User: A methionine ringed by binder side chains marks this site on an HTH cro/C1-type domain-containing protein from Alphaproteobacteria.

The target is: MENIRPLKTEDDYDWAIAEITKYFENEPEVGSPDGDRFDVLADLIEAYEARHYPIETLDPVTAIRAHMEMAGLKQLALAEIIGSASRASEILNRKRLLTMDMAHRIHKNWRIPAEVLIQPYHLAGDGEAKKAGVAARGR

The starting minibinder is: MIMFIKKSEQNKKKLEDMGEEVEVSFVNEFLDLVKILEENPGLEFDEEFMNKYQAAKNKVILLMPMYQ

Modelled complex:
């Protein structure tokens, strides 16, 4: 059982993952010496992952679609919030950006955090005209 | 990824204690897909499966305390 040390390299991280996996297989008692070692190792791994493998944040459209899927809501539900079926369709297909008013209404009705809804994001393929011919930039 | 899965399990327990059965079902859906991935290392999954996995992951992300 090796001493815990700072995780500075990918080799350090791979070692930490192997070590913590042993604890997942045989979880130590909370507050025991092995439990304390488990907790410290988890904190170090979490910090390393936050710096090098951050969990992606959901862009506004992805968050809206995820919420709709969980709540069993269809495009009409979004249309009712926004006040326009055509705008709801355009938002879901990334053809139109959310306005601050739309973001506020969605936040109030569906409780998606406002900071998720106000994130900058790009429309599909730099706009409608370019979507068919130029998508190579990975946007 | 391993810490995200651990956090998902912790959040599932919290949701169970609060009686949030619908939210628990979405976490279980994600964890079931994770189990398939873990039990089949090196297997290439088709686009349909990977889209389903990402959709389930997005729902669990939205249920995390940082998104509540």
């Amino acid at each position: 059982m090796e001493n815990i040390r700072p995780l500075k390299t990918e080799d350090d991280y791979d070692w930490a993952i192997a070590e913590i996996t042993k604890y997942f297989e045989n979880e130590p008692e909370v507050g025991s010496p092995d439990g304390d070692r488990f907790d410290v190792l988890a904190d170090l791994i979490e910090a390393y992952e936050a710096r090098h493998y951050p969990i992606e944040t959901l862009d506004p459209v992805t968050a809206i679609r995820a919420h709709m899927e969980m709540a069993g809501l269809k495009q009409l539900a979004l249309a009712e919030i926004i006040g326009s079926a055509s705008r709801a369709s355009e938002i879901l297909n990334r053809k139109r950006l959310l306005t601050m008013d739309m973001a506020h209404r969605i936040h109030k009705n569906w409780r998606i955090p406002a900071e998720v809804l106000i994130q900058p994001y790009h429309l599909a393929g730099d706009g409608e005209a370019k979507k068919a011919g130029v998508a190579a930039r990975g946007r | 990824m391993i810490m995200f899965i651990k956090k998902s399990e912790q959040n599932k327990k919290k949701l169970e204690d609060m009686g949030e059965e619908v939210e628990v079902s979405f976490v279980n859906e994600f964890l079931d897909l994770v189990k398939i991935l873990e039990e089949n290392p090196g297997l290439e999954f088709d686009e349909e499966f990977m889209n389903k996995y990402q959709a389930a992951k997005n729902k669990v992300i939205l249920l995390m305390p940082m998104y509540q």

How are its mutants judged?

Model: Each is compared with the reference, the best design so far. Every structure and outcome reflects a computed view of the interface, with nothing measured in a lab. Mutations are in the binder, and the residues they contact are the target's.

User: Tell me whether F4D/I61L/L62Y affects binding.

Model: Phe4 in binder helix 1 touches Ile55. In helix 3, Ile61 touches Ile55 and Leu58, and Leu62 meets Leu58, Ala66, His67 and Met70. Predicted binding weakens greatly, and no reliable pose emerges. Disrupted hydrophobic packing is plausible, but no single mutation can be blamed.

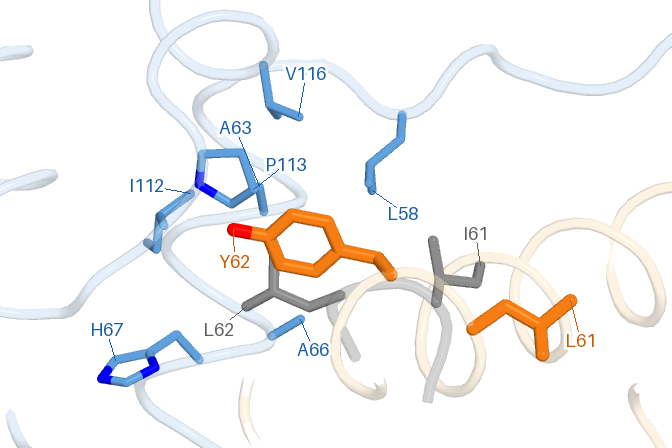
L62Y and I61L, with old side chains gray and new ones orange, beside target Leu58, Ala66 and His67 in blue. Here and below, any dashes link polar atoms that lie close in one sampled model; the description keeps to bonds found in a majority of the models.

User: Does K6Y enhance binding?

Model: Lys6 in helix 1 rests against Phe24. Yes, the mutant is predicted to bind better. Tyr6 keeps Phe24 and adds Phe38, so a ring probably suits this aromatic patch. This becomes the reference.

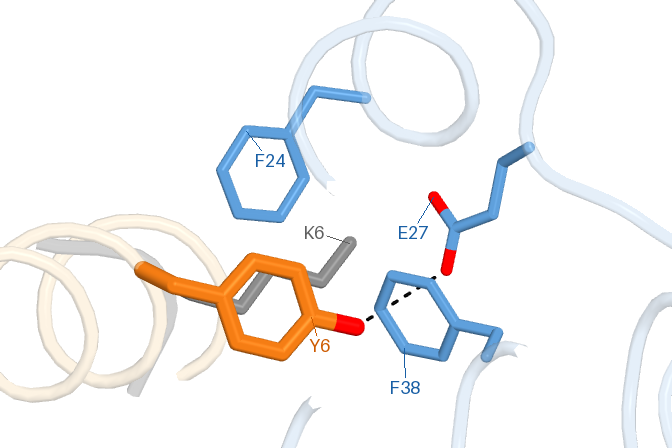
K6Y with target Phe24, Glu27 and Phe38.

User: Is M3Q/F26S/Y67D something I'd regret ordering?

Model: Met3 in helix 1 lies against Ala42, Ile45, Glu46 and Glu49, Phe26 in helix 2 against Met70, and Tyr67 in the tail against Leu58 and Val116. You probably would, as predicted binding gets far worse. The binder cannot be placed confidently, perhaps because polar groups replace so much nonpolar surface.

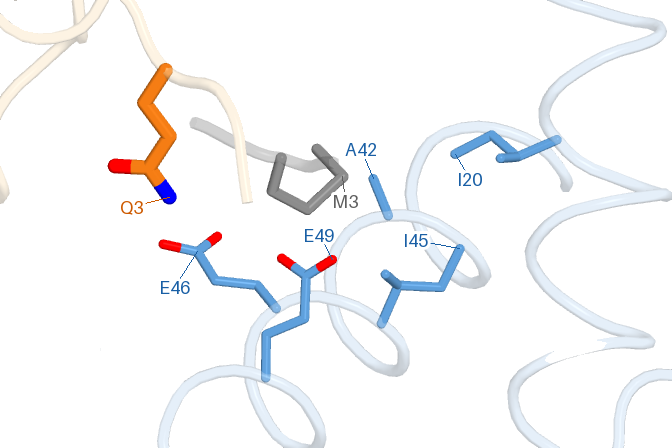
M3Q laid onto the earlier pose, with target Ala42, Ile45, Glu46 and Glu49.

User: State whether F4K/Y67I is favourable or unfavourable.

Model: Phe4 touches Ile55, while Tyr67 adds a hydrogen bond to the Leu58 backbone to its packing. The prediction is strongly unfavourable. The binder shifts, Lys4 pairs with Glu10, and Ile67 has no lasting partner. The salt bridge apparently cannot replace the aromatic contacts.

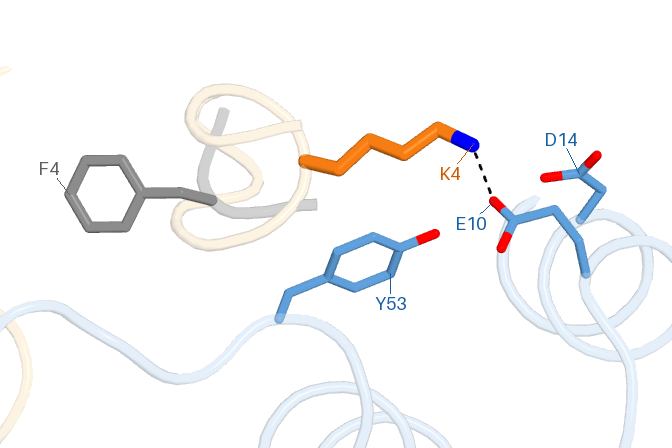
F4K with target Glu10, Asp14 and Tyr53, the old binder laid onto the new pose.

User: Rate Q10K as positive, negative or null for affinity.

Model: Gln10 in helix 1 only grazes Glu27. Null, most likely, by the prediction. Lys10 forms a salt bridge with Glu27, but binder Tyr67 lets go of Leu58, which may offset it. The reference stays.

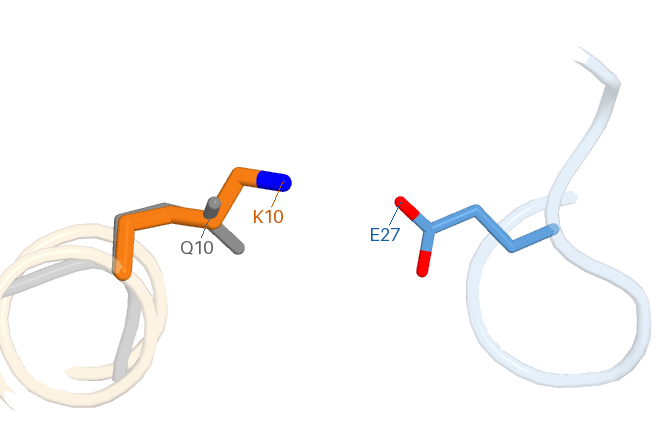
Q10K with target Glu27.

User: Tell me whether M3K affects binding.

Model: Met3 nestles against Ala42, Ile45, Glu46 and Glu49, with a backbone hydrogen bond to Glu49. Modelled binding weakens sharply. Lys3 merely brushes Tyr13 and Tyr53 in an altered pose, and binder Ile2 loses Ile17 and Phe24. Burying a charge is probably costly here, despite the nearby glutamates.

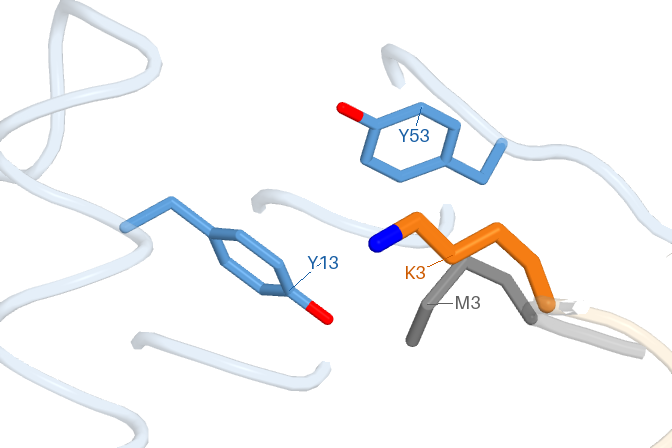
M3K with target Tyr13 and Tyr53, the old binder laid onto the new pose.

User: Does K59M/L63R/Y67D enhance binding?

Model: In helix 3, Lys59 pairs with Glu69 and leans on Ala66 and Met70, and Leu63 touches Met70. Tyr67 contacts Leu58 and Val116. No, predicted binding drops steeply. Met59 meets His67 and Met70, Arg63 hydrogen-bonds to His67 and the Trp110 backbone, and Asp67 holds nothing steadily. The lost salt bridge and packing may outweigh these gains.

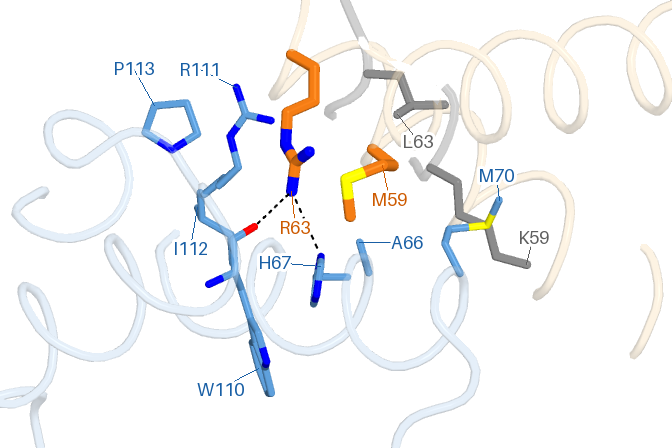
K59M and L63R with target His67, Met70 and Trp110.

User: Would I regret ordering K7N/L63F?

Model: Lys7 in helix 1 forms a salt bridge with Glu46, and Leu63 sits on Met70. Probably, since computed binding is far worse. With no dependable pose, contacts cannot tell whether lost charge or added bulk is responsible.

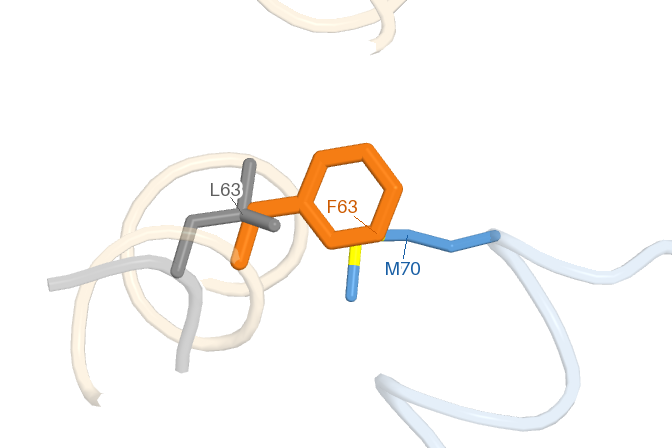
L63F laid onto the earlier pose, with target Met70.

User: Is L37F/E47L/K57Y favourable or unfavourable?

Model: Leu37 in helix 2 and Glu47 in helix 3 have no consistent target partners, while Lys57 touches Ile55 and pairs with Glu56. It is predicted to be very unfavourable. Tyr57 keeps Ile55 without the salt bridge, and binder Gln54 loses its bond to Glu56. The other mutations stay off the interface, though they could affect the fold.

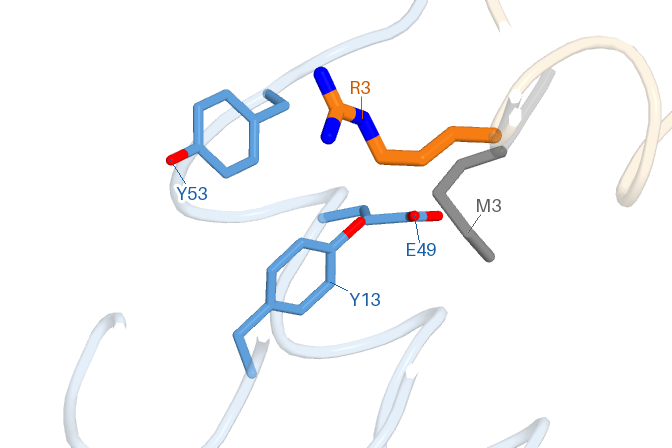
M3R with target Tyr13, Glu49 and Tyr53, the old binder laid onto the new pose.

User: Rate M3R, set against that same K6Y reference, for affinity.

Model: Met3 occupies the patch around Ala42 and Ile45. Strongly negative, the prediction suggests. The pose changes, and Arg3 lies against Tyr13 and Tyr53, hydrogen-bonding to Tyr13. Binder Ile2 again loses its contacts. As with lysine, a charged tip seems unsuited to methionine's place.

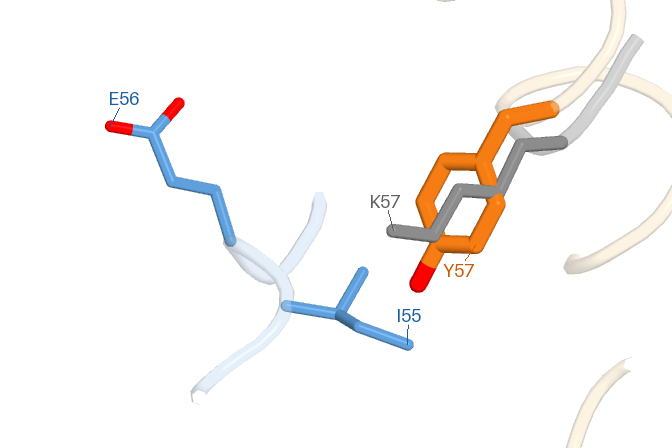
K57Y with target Ile55 and Glu56.

User: Tell me whether I2M/K7Y affects binding.

Model: Ile2 in helix 1 touches Ile17 and Phe24, with a backbone bond to Glu49, and Lys7 pairs with Glu46. Predicted binding doesn't appear to change. Met2 keeps the same contacts, and Tyr7 packs against and hydrogen-bonds to Glu46, suggesting that position 7 needs no charge. Neither mutation is kept.

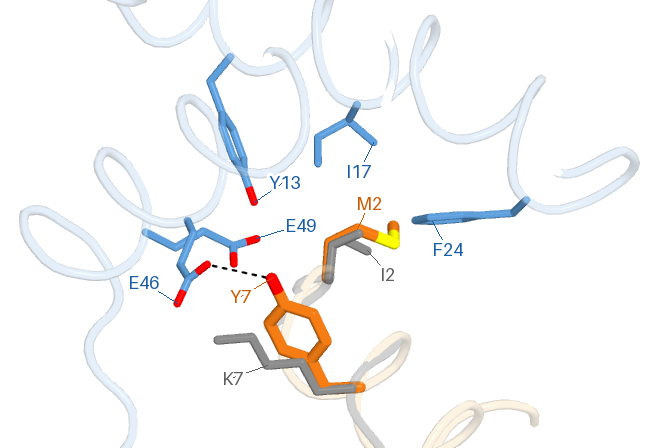
I2M and K7Y with target Ile17, Phe24, Glu46 and Glu49.

User: Does I2V/N58G/L62Y enhance binding?

Model: Ile2 touches Ile17 and Phe24, Asn58 in helix 3 touches Leu58 and Thr62, and Leu62 sits among Leu58, Ala66, His67 and Met70. No, expected binding is greatly reduced. Val2 keeps its contacts, Gly58 hardly reaches the target, and Tyr62 trades His67 for Ala63 and Ile112 as the binder moves. Glycine may loosen the helix, and tyrosine may be too large.

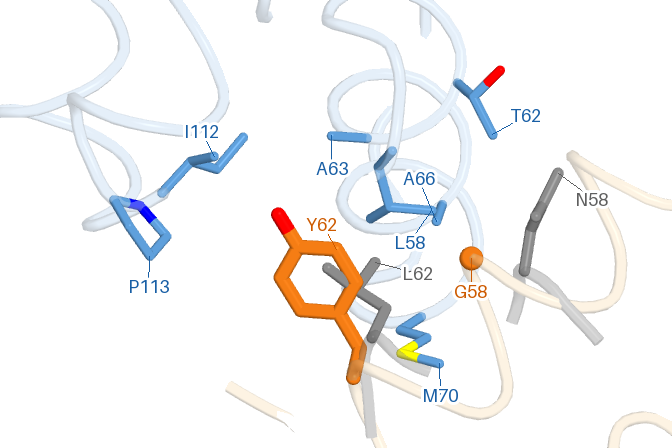
L62Y and N58G with target Leu58, Thr62, Ala63, Met70 and Ile112.

User: Is K7H/Q10K/I61Q an order I'd regret?

Model: Lys7 pairs with Glu46, Gln10 skims Glu27, and Ile61 rests on Ile55 and Leu58. No, predicted binding improves, and this becomes the reference. His7 hydrogen-bonds to Glu46, Lys10 pairs with Glu27, and Gln61 keeps Leu58 while bonding to the Glu56 backbone. Q10K alone looks neutral, so the gain probably involves the other mutations or the combination.

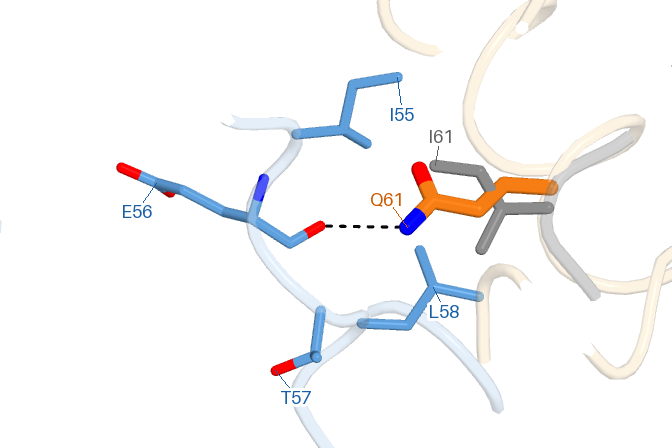
I61Q with target Ile55, Glu56, Thr57 and Leu58.

User: State whether K59R/L62M is favourable or unfavourable.

Model: Lys59 pairs with Glu69, and both it and Leu62 touch Ala66 and Met70. It is modelled as highly unfavourable. In a displaced pose, Met62 meets Pro113, and Arg59 bonds to the Trp110 backbone beside Arg111. Lost packing and repulsion between the arginines may both contribute.

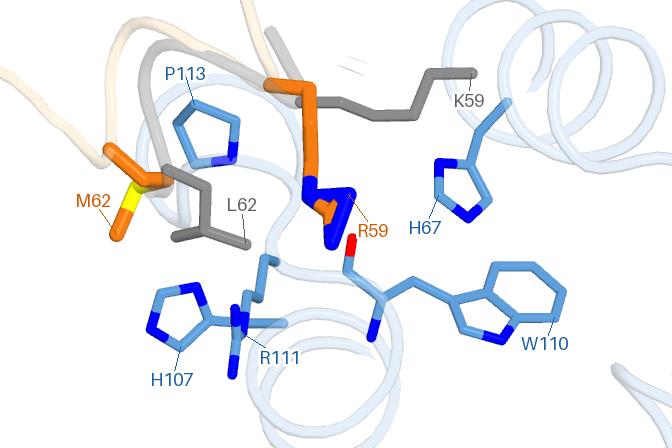
L62M and K59R with target Trp110, Arg111 and Pro113, the old binder laid onto the new pose.

User: Rate L62F as positive, negative or null.

Model: Leu62 contacts Leu58, Ala66, His67 and Met70. Negative, most likely, for predicted affinity. Phe62 keeps these and adds Ala63 and Ile112, but binder Lys59 loses Ala66 and binder Gln68 loses Pro113. The ring may crowd the pocket, so touching more need not mean fitting better.

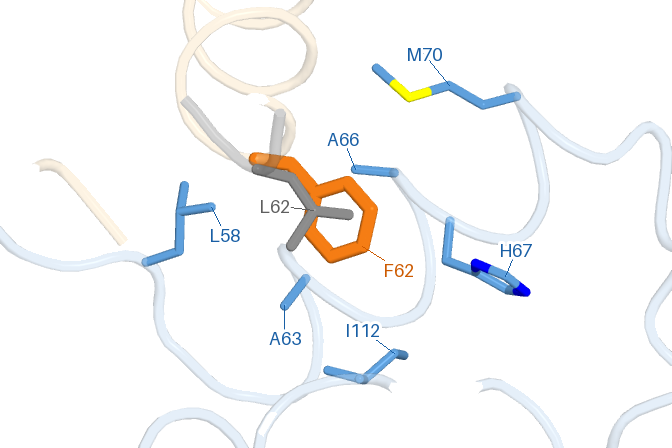
L62F with target Leu58, Ala63, Ala66, His67, Met70 and Ile112.

User: Tell me whether I2V/P65A affects binding.

Model: Ile2 touches Ile17 and Phe24, while Pro65, late in helix 3, has no stable partner. It seems to: predicted binding improves, and both mutations are kept. Val2 retains its contacts, and Ala65 brushes Pro113 and Val116. Binder Leu62 gains Ile112 and binder Met66 gains Arg111. Removing proline may let the helix settle, though neither mutation is tested alone.

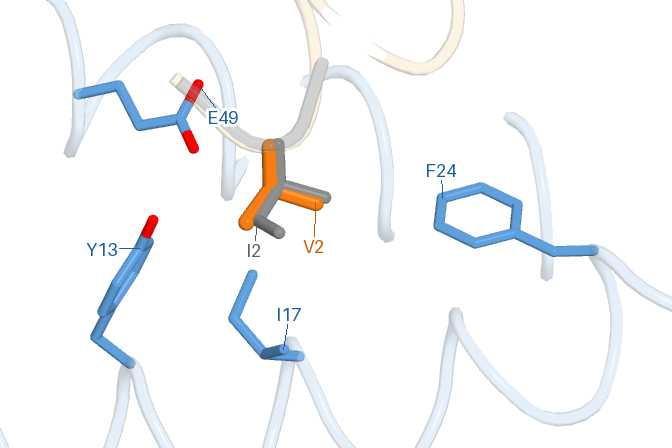
I2V with target Tyr13, Ile17, Phe24 and Glu49.

User: Which design is best overall?

Model: The I2V/K6Y/K7H/Q10K/I61Q/P65A mutant, which has a confidently modelled interface and is predicted to bind far better than the start.

Its sequence is: MVMFIYHSEKNKKKLEDMGEEVEVSFVNEFLDLVKILEENPGLEFDEEFMNKYQAAKNKVQLLMAMYQ

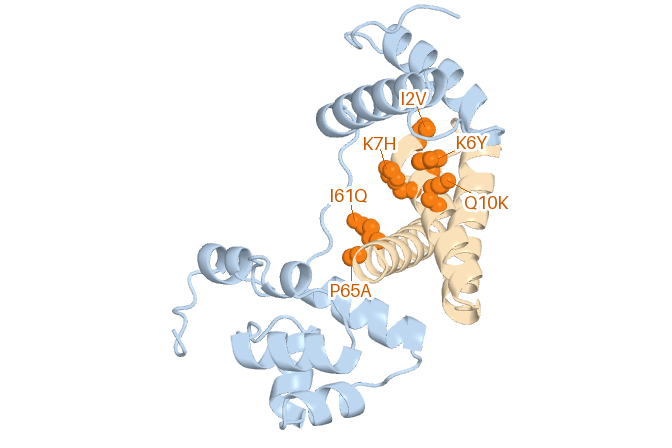
The final complex, with the target pale blue, the binder pale orange and side chains that differ from the start as orange spheres.

User: What does this target want from a binder?

Model: The predictions favor hydrophobic anchors on helices 1 and 3, edged with polar contacts. In helix 1, that means Met3 against target Ala42 and Ile45, an aromatic residue at 6 against Phe24 and Phe38, and a nonpolar residue at 2. Phe4 covers Ile55, and position 7 offers Glu46 a hydrogen bond or salt bridge.

In helix 3, they favor leucine at 62 between target Leu58 and Met70, with Lys59 reaching Glu69 and Leu63 on Met70. Gln61 and Ala65 are supported only in combination with other mutations.

They argue against positive charge at 3 and aromatic bulk at 62. Less certainly, since the evidence comes from combined mutations, they also disfavor charge at 4 and replacing Tyr67.